Editing a minibinder against an archaeal biotin/lipoyl-binding protein

Target, a biotin/lipoyl-binding protein from Archaea (possibly one domain of it): MEDIIVRIDGKEHHVKVEETPEGKIKVYAGGEVFEIDQQPGKDLPSLNFGKAGGAVEEGTIVAPLPGVVTAVNVKPGDKVGKGQVLVKIIAMKMENEILAPRDGEVKEVRAKKDANVNKGEVVVVLK

Starting binder: SPLSRRTYRLISATLLALYVAYAREARENPGSREARRDFRRFRRDFNAFFADPDAYAPKLGFRQ

Here is the predicted structure of the unmutated complex.
């Protein structure tokens, strides 16, 4: 377990961080524990997650990496084109755009801005 | 200078945890201008770090 200090907007945050044997990172901040599920060795996620965003069923779009949703660009009923940005996720190395793998209509949006998502968690359903 | 892989992981995990905490505070207190402002300012540093971690890490005053 390590003590980490970072300064954000002039305010210091003192947290404790540990890596578990399973490769997850636990952060102890403000009396709370946050668990970040990031796999070592996967430094830069692909920018084209829509088509290659894991082995997904037709129309079901999942988070390819754990992270925080920073933008949800669509609503149920929206028509989307192939390559259109649906959701943005900040992973450990960079912002990742989750793209529509094909033309379609948004049936459901499960991603919530500012929420944590795990790898394989459904973010958008098209049809 | 470039961050070590380990230092990058520690800072990234810390910022992700703080992101969730700041976002929750703003969400649970929708009438609070302070909570919204704090989250907005945090996002600026968060986004800046992830855009160029090696250049921005010194601005966070990171210490072990």
């Amino acid at each position: 377990m390590e003590d980490i200090i970072v300064r954000i907007d002039g305010k210091e945050h003192h947290v404790k961080v540990e890596e578990t044997p399973e490769g997850k990172i636990k952060v102890y901040a403000g009396g709370e524990v946050f668990e970040i599920d990031q796999q070592p060795g996967k430094d830069l996620p692909s920018l084209n997650f829509g088509k290659a965003g894991g082995a997904v069923e037709e129309g079901t779009i999942v988070a390819p990496l754990p992270g925080v949703v920073t933008a949800v660009n669509v609503k149920p009923g929206d028509k989307v084109g192939k390559g259109q940005v649906l959701v943005k996720i900040i992973a450990m190395k960079m912002e990742n755009e989750i793209l529509a793998p094909r033309d379609g209509e948004v049936k459901e949006v499960r991603a919530k801005k500012d929420a944590n998502v795990n790898k394989g968690e459904v973010v958008v359903v098209l049809k | 200078s470039p961050l070590s892989r380990r230092t990058y992981r520690l800072i990234s995990a810390t910022l992700l945890a703080l992101y969730v905490a700041y976002a929750r505070e703003a969400r649970e207190n929708p009438g609070s201008r302070e909570a919204r402002r704090d989250f907005r300012r945090f996002r600026r540093d968060f986004n800046a770090f992830f855009a160029d971690p090696d250049a921005y890490a010194p601005k966070l005053g990171f210490r072990q």

Every structure and binding outcome here comes from computation, not from experiment.

1. Is a binder with isoleucine in place of Thr14 and leucine in place of Ala21 predicted to bind more strongly or more weakly? Result: Far more strongly, by prediction. Both positions lie in the binder's first helix. Thr14 rests against target Val6 and Val15, and isoleucine adds target Ile4 and Val17. Ala21 only grazes target Phe34, whereas leucine settles against it and target Ala29. Larger nonpolar side chains probably cover these hydrophobic strands better, though neither edit can be credited alone. Binder Asp38 also gains a salt bridge to target Lys11. This variant becomes the template, the best design so far, on which further edits are made.

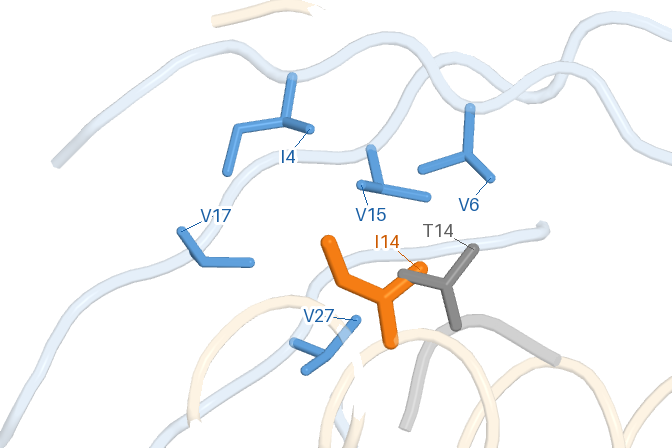
Isoleucine (orange) in place of binder Thr14 (gray), with target Ile4, Val6, Val15, Val17 and Val27 in blue. Dashes in these pictures mark polar contacts in a single prediction; some don't hold up in repeat predictions, and the text doesn't count them.

2. With aspartate in place of Arg9 and histidine in place of Asp38, is predicted binding stronger or weaker than the template's? Result: Weaker in the model. Binder Arg9, in the first helix, forms a salt bridge with target Glu19, hydrogen-bonds to the backbone of target Gly23, and lies against target Ile25 and Gln38. The short, negative aspartate merely brushes the last two. In the second helix, histidine loses the bridge to target Lys11, and the binder shifts. Either lost charge pair could be responsible.

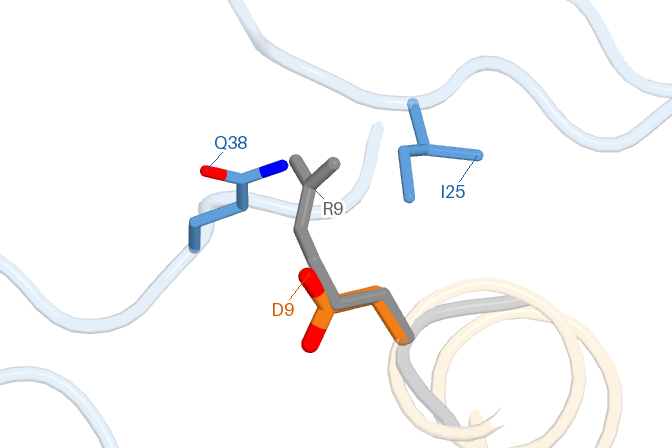
Aspartate in place of binder Arg9, with target Ile25 and Gln38.

3. Does isoleucine in place of Leu10 make the binder less effective in the model? Result: No, it is predicted to be about equally effective. In the first helix, leucine touches target Val17 and Ile25, while isoleucine keeps only Val17. A similarly sized hydrophobic side chain seems adequate, and the template keeps leucine.

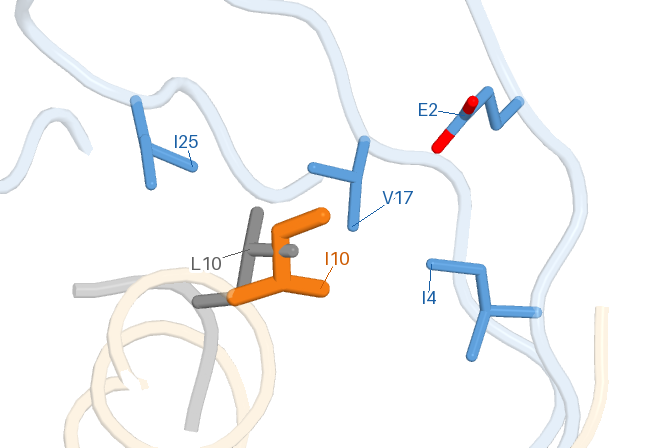
Isoleucine in place of binder Leu10, with target Glu2, Ile4, Val17 and Ile25.

4. Alanine in place of Arg41: a good or bad idea for predicted binding? Result: Neither, really; predicted binding holds steady. This second-helix arginine forms a salt bridge with Asp9 in a target loop. Alanine still touches that residue without pairing with its charge, so the bridge appears dispensable. The template is unchanged.

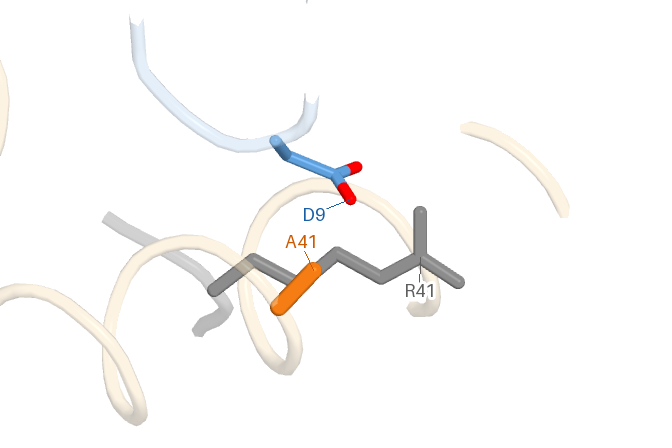
Alanine in place of binder Arg41, with target Asp9.

5. How do alanine in place of Leu21 and threonine in place of Phe39 look for binding? Result: Very poor; predicted binding deteriorates sharply. The variant cannot be placed reliably on the target. In the template, Leu21 covers target Ala29 and Phe34, while Phe39, in the second helix, has no lasting contact. Losing the leucine's packing is a plausible cause, but the two edits are not separated.

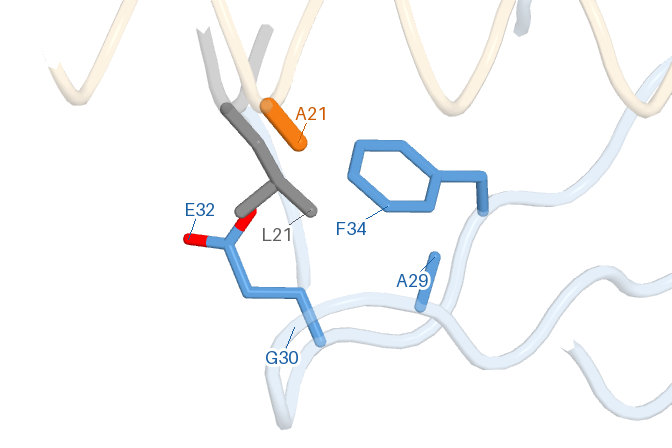
Alanine in place of binder Leu21, with target Ala29, Gly30, Glu32 and Phe34.

6. Up, down or flat: where does tyrosine in place of Arg9 send predicted binding? Result: Down, by prediction. Tyrosine stays against target Gln38 but gives up the links to target Glu19, Gly23 and Ile25, and the binder moves. Together with the aspartate variant, this suggests that the site suits arginine's combination of reach, positive charge and hydrogen bonding.

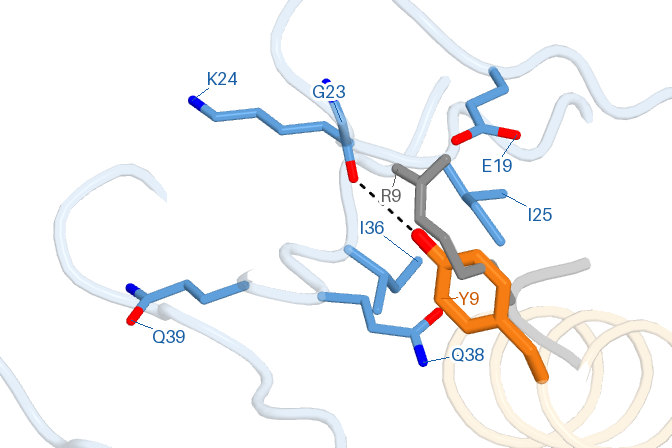
Tyrosine in place of binder Arg9, with target residues including Glu19, Gly23, Ile25 and Gln38.

7. Are valine in place of Leu15 and leucine in place of Phe62 predicted to strengthen or weaken binding? Result: They are predicted to weaken it. Valine loses a glancing contact between the first helix and target Ile8. In the binder's tail, Phe62 spans target Ile4 and Val6, but leucine reaches only Val6. The binder shifts, and either smaller side chain may leave this hydrophobic strand less well covered.

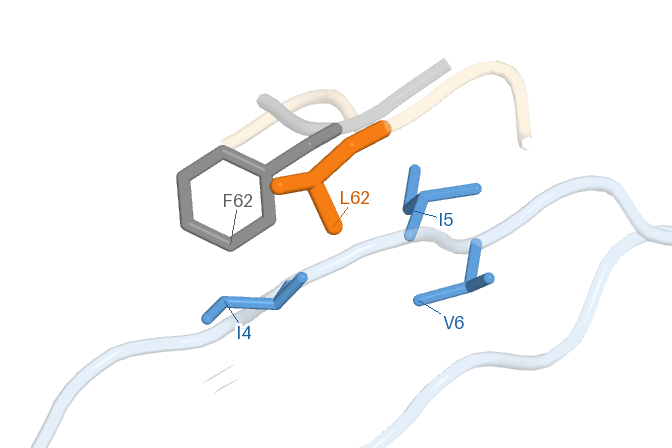
Leucine in place of binder Phe62, with target Ile4, Ile5 and Val6.

8. Is the variant with glutamine in place of Leu18 and valine in place of Ala23 a stronger or weaker binder in the model? Result: Much weaker, as computed. No dependable bound arrangement emerges. In the template's first helix, Leu18 leans on target His13 and Ala23 makes no stable contact. A polar amide may replace leucine's packing poorly, although valine, a less favorable helix former than alanine, could contribute.

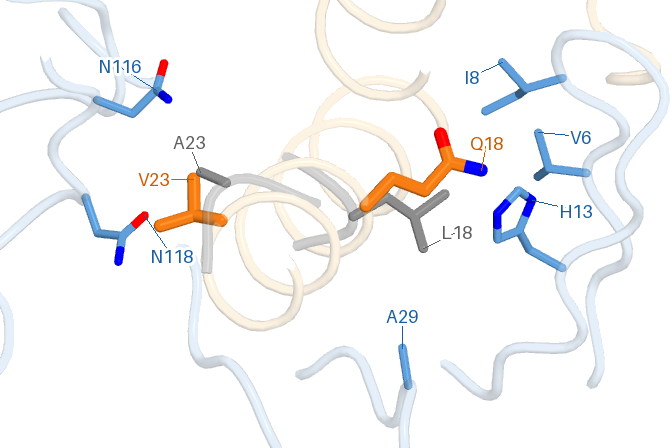
Glutamine and valine in place of binder Leu18 and Ala23, overlaid on the template's pose, with target residues including Val6, Ile8, His13 and Ala29.

9. Does glycine in place of Ala51 reduce the binder's predicted effectiveness? Result: Yes, it is predicted to be less effective. Neither residue holds a target contact from this second-helix position, yet the binder adopts a different pose. The contacts do not explain this; glycine's flexibility may loosen the helix.

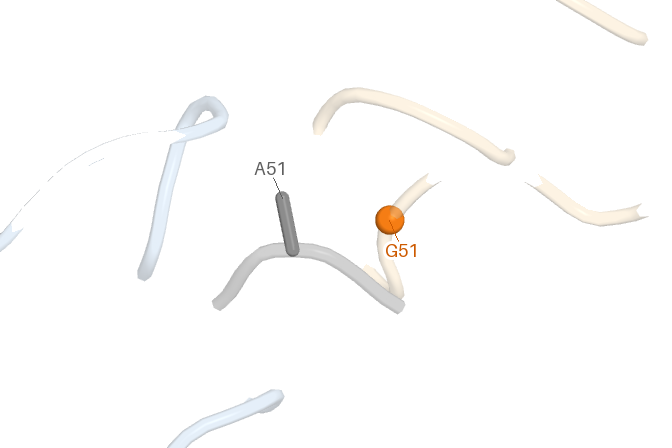
Glycine in place of binder Ala51, with no target residue near enough to draw.

10. Is alanine in place of Tyr22 a good or bad idea for binding? Result: A bad one in the model, where binding drops steeply. This first-helix tyrosine both presses against target His13 and hydrogen-bonds to it, and alanine does neither. Binder Phe42 now meets His13, but binder Arg41 loses its bridge to target Asp9, and binder Leu60 its backbone hydrogen bond to target Arg7. Tyrosine may therefore help align a wider stretch of the interface.

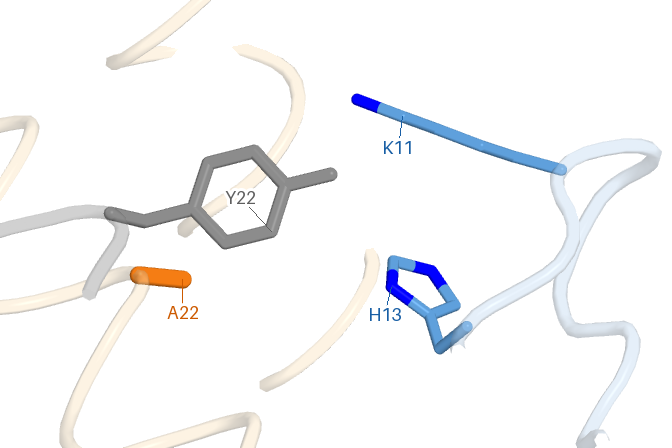
Alanine in place of binder Tyr22, with target Lys11 and His13.

11. What is the outlook for tryptophan in place of Leu16 and aspartate in place of Phe50? Result: Poor; modelled binding declines. In the first helix, tryptophan keeps leucine's contacts with target Ile36 and Pro45 and adds target Met94. Binder position 50, in the second helix, has no persistent contact either way. The binder shifts, and whether the added bulk or the new charge is responsible remains open.

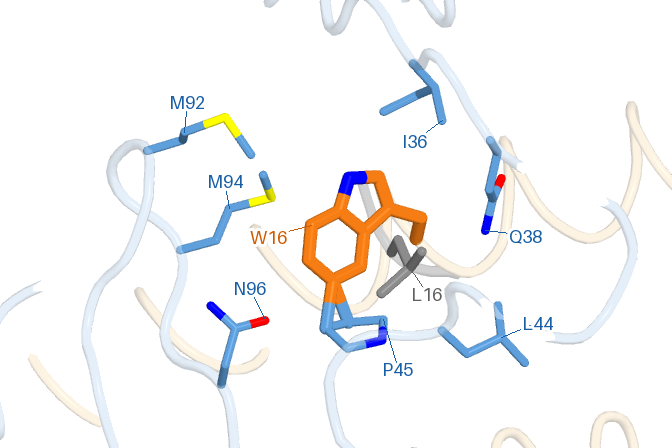
Tryptophan in place of binder Leu16, with target residues including Ile36, Pro45 and Met94.

12. Does predicted binding go up, go down or stay flat with asparagine in place of Phe39? Result: The prediction is flat, and the template stays. Neither side chain engages the target consistently. This tolerance of a polar residue points toward the loss of binder Leu21 as the trouble in variant 5, although that variant carries threonine here.

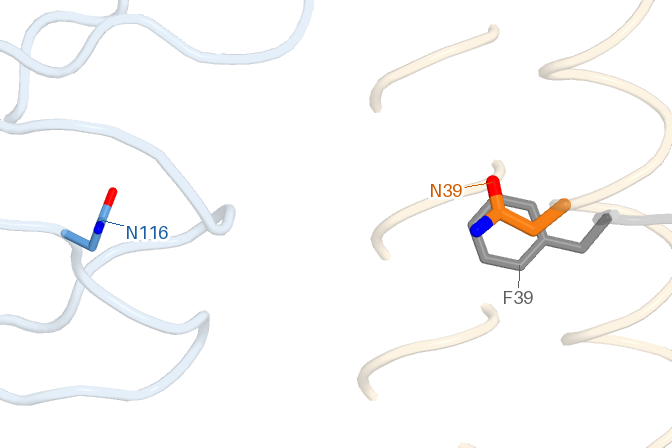
Asparagine in place of binder Phe39, with target Asn116.

13. Is arginine in place of Ala51 expected to strengthen or weaken binding? Result: Neither; predicted binding stays about the same, and the edit is not kept. Arginine finds no regular partner, though binder Tyr19 picks up target Met94. Arginine and alanine both favor helices, which fits the idea that glycine's cost here comes from flexibility.

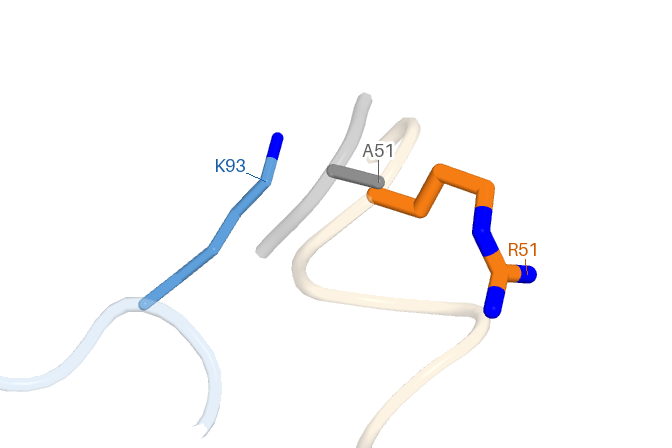
Arginine in place of binder Ala51, with target Lys93.

14. Does arginine in place of Phe50 give a stronger or weaker predicted binder than the template? Result: Weaker, by prediction. Arginine just skims target Leu99, the pose shifts, and binder Arg9 comes away from target Ile25. Phe50 has no firm target contact in the template, yet both variants that put a charge here fare worse. Its ring may support the binder's own fold or positioning.

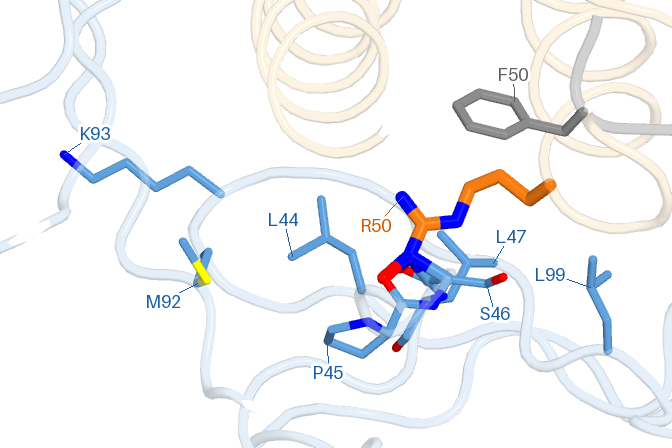
Arginine in place of binder Phe50, with target residues including Pro45, Met92, Lys93 and Leu99.

15. Do glutamine in place of Leu18 and valine in place of Ala26 make the modelled binder less effective? Result: Yes, it is predicted to be far less effective. The model finds no trustworthy placement. Binder Ala26, in the first helix, has no stable contact to lose, whereas Leu18 meets target His13. Both variants with this glutamine suffer badly, which implicates it, but each also brings a valine into the helix.

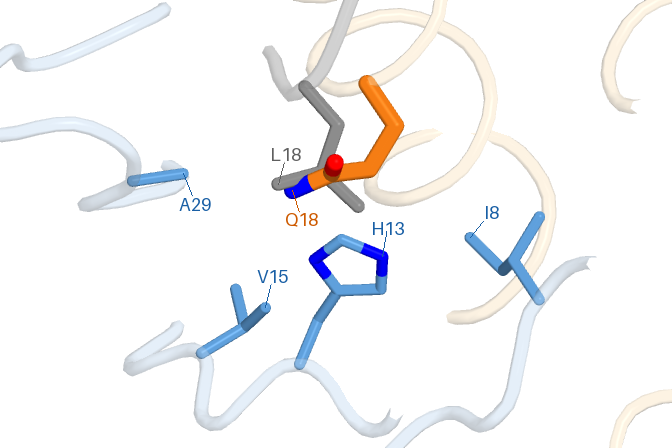
Glutamine in place of binder Leu18, with target Ile8, His13, Val15 and Ala29.

16. Tyrosine in place of Ala57: good idea or bad? Result: A good one in the model; predicted affinity rises, and this variant becomes the template. Neither residue keeps a target contact from this third-helix position. Elsewhere, binder Leu15 settles onto target Ile8, binder Ile14 loses target Val6, and binder Asp45 approaches the like-charged target Asp9. These mixed changes do not explain the gain, which may be indirect.

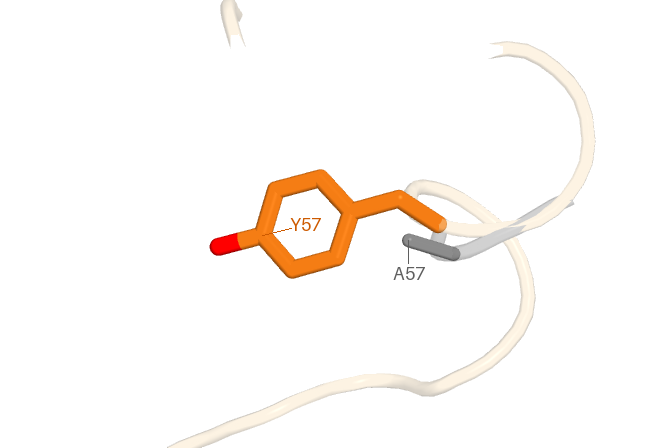
Tyrosine in place of binder Ala57, with no target residue near enough to draw.

17. How does binding look with valine in place of Ala13 and arginine in place of Leu15? Result: Very poor; predicted binding falls a long way. No credible complex emerges. In the template's first helix, Ala13 nestles against target Ile25 and Ile36, and Leu15 against target Ile8. Valine may crowd a snug site, or arginine may bring charge onto a hydrophobic patch; either could suffice.

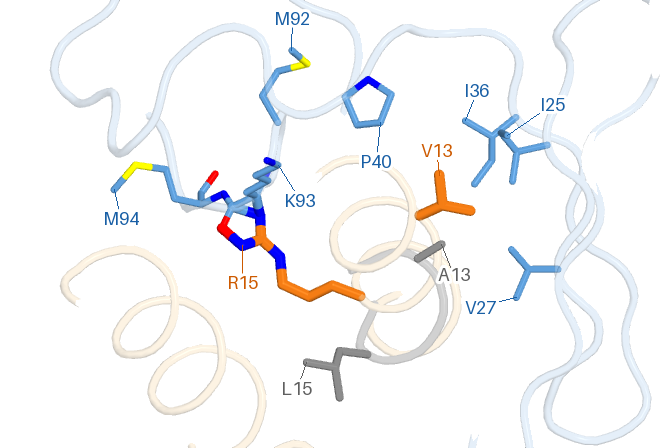
Valine and arginine in place of binder Ala13 and Leu15, with target residues including Ile25, Val27 and Ile36.

18. Up, down or flat: what do glutamate in place of Arg5 and arginine in place of Ala51 do to predicted binding? Result: Flat, as computed. Neither original residue holds onto the target in the template. Glutamate, early in the first helix, gains a hydrogen bond to the backbone of target Gly41, and arginine brushes target Lys93 as the binder shifts. Such polar contacts may gain little over contact with water. Neither edit is kept.

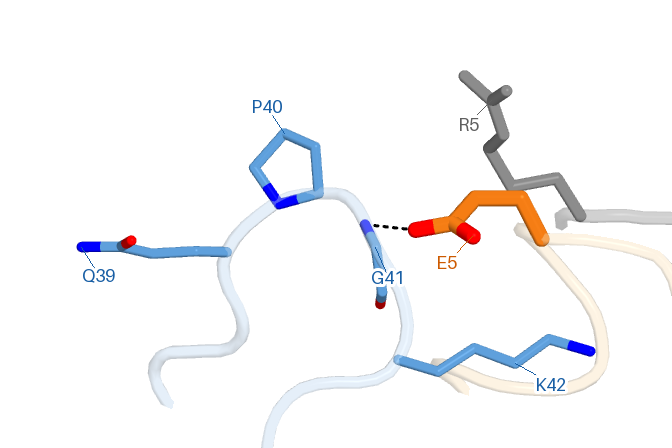
Glutamate in place of binder Arg5, with target Gln39, Pro40, Gly41 and Lys42.

19. Are isoleucine in place of Val20 and lysine in place of Phe46 predicted to strengthen or weaken binding? Result: Neither; predicted binding is about level, so the template stands. In the first helix, isoleucine retains target Phe34 and adds target Leu47. In the second, lysine loses phenylalanine's contact with target Met94. Binder Leu60 also gains target Val6. Gains and losses may cancel, or each may matter little.

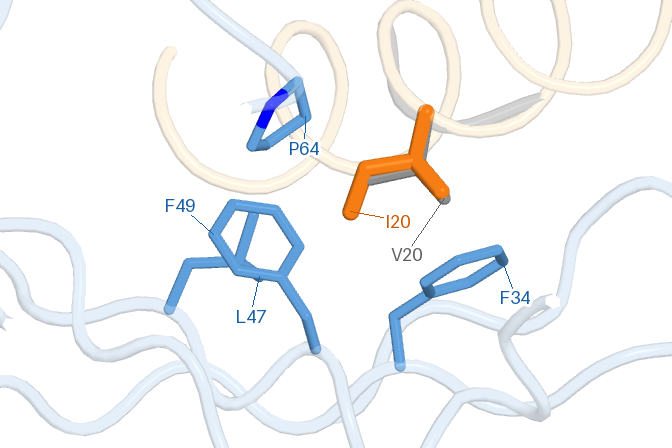
Isoleucine in place of binder Val20, with target Phe34, Leu47, Phe49 and Pro64.

The best design overall is variant 16, predicted to bind far better than the starting binder. It carries isoleucine in place of Thr14, leucine in place of Ala21 and tyrosine in place of Ala57.

Final binder: SPLSRRTYRLISAILLALYVLYAREARENPGSREARRDFRRFRRDFNAFFADPDAYYPKLGFRQ

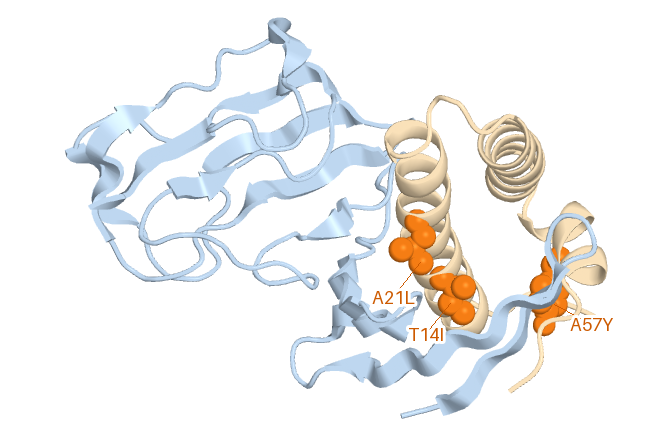
The final complex, with the target pale blue, the binder pale orange and side chains that differ from the start as orange spheres.

What, then, does this target want from a binder? The predictions favor a hydrophobic helix laid against its strands, with binder Ile14 on target Ile4, Val15 and Val17, and binder Leu21 on target Ala29 and Phe34. At target His13 they favor the ring and hydroxyl of binder Tyr22, and probably the nonpolar Leu18 beside it. Binder position 9 suits a long, positive arginine that reaches target Glu19, whereas the salt bridge from binder Arg41 appears optional. Away from steady contact, the predictions prefer phenylalanine at binder position 50 and tyrosine at 57.

The predictions argue against trimming binder Tyr22 to alanine, replacing Arg9, placing a charge at 50 or putting glycine at 51. Less certainly, because the edits come in pairs, they disfavor smaller side chains at binder positions 21 and 62, a polar one at 18, more bulk at 13 and a charge at 15. Added contacts alone do not guarantee better predicted binding: the largest gain comes with fuller nonpolar coverage of the target's hydrophobic strands.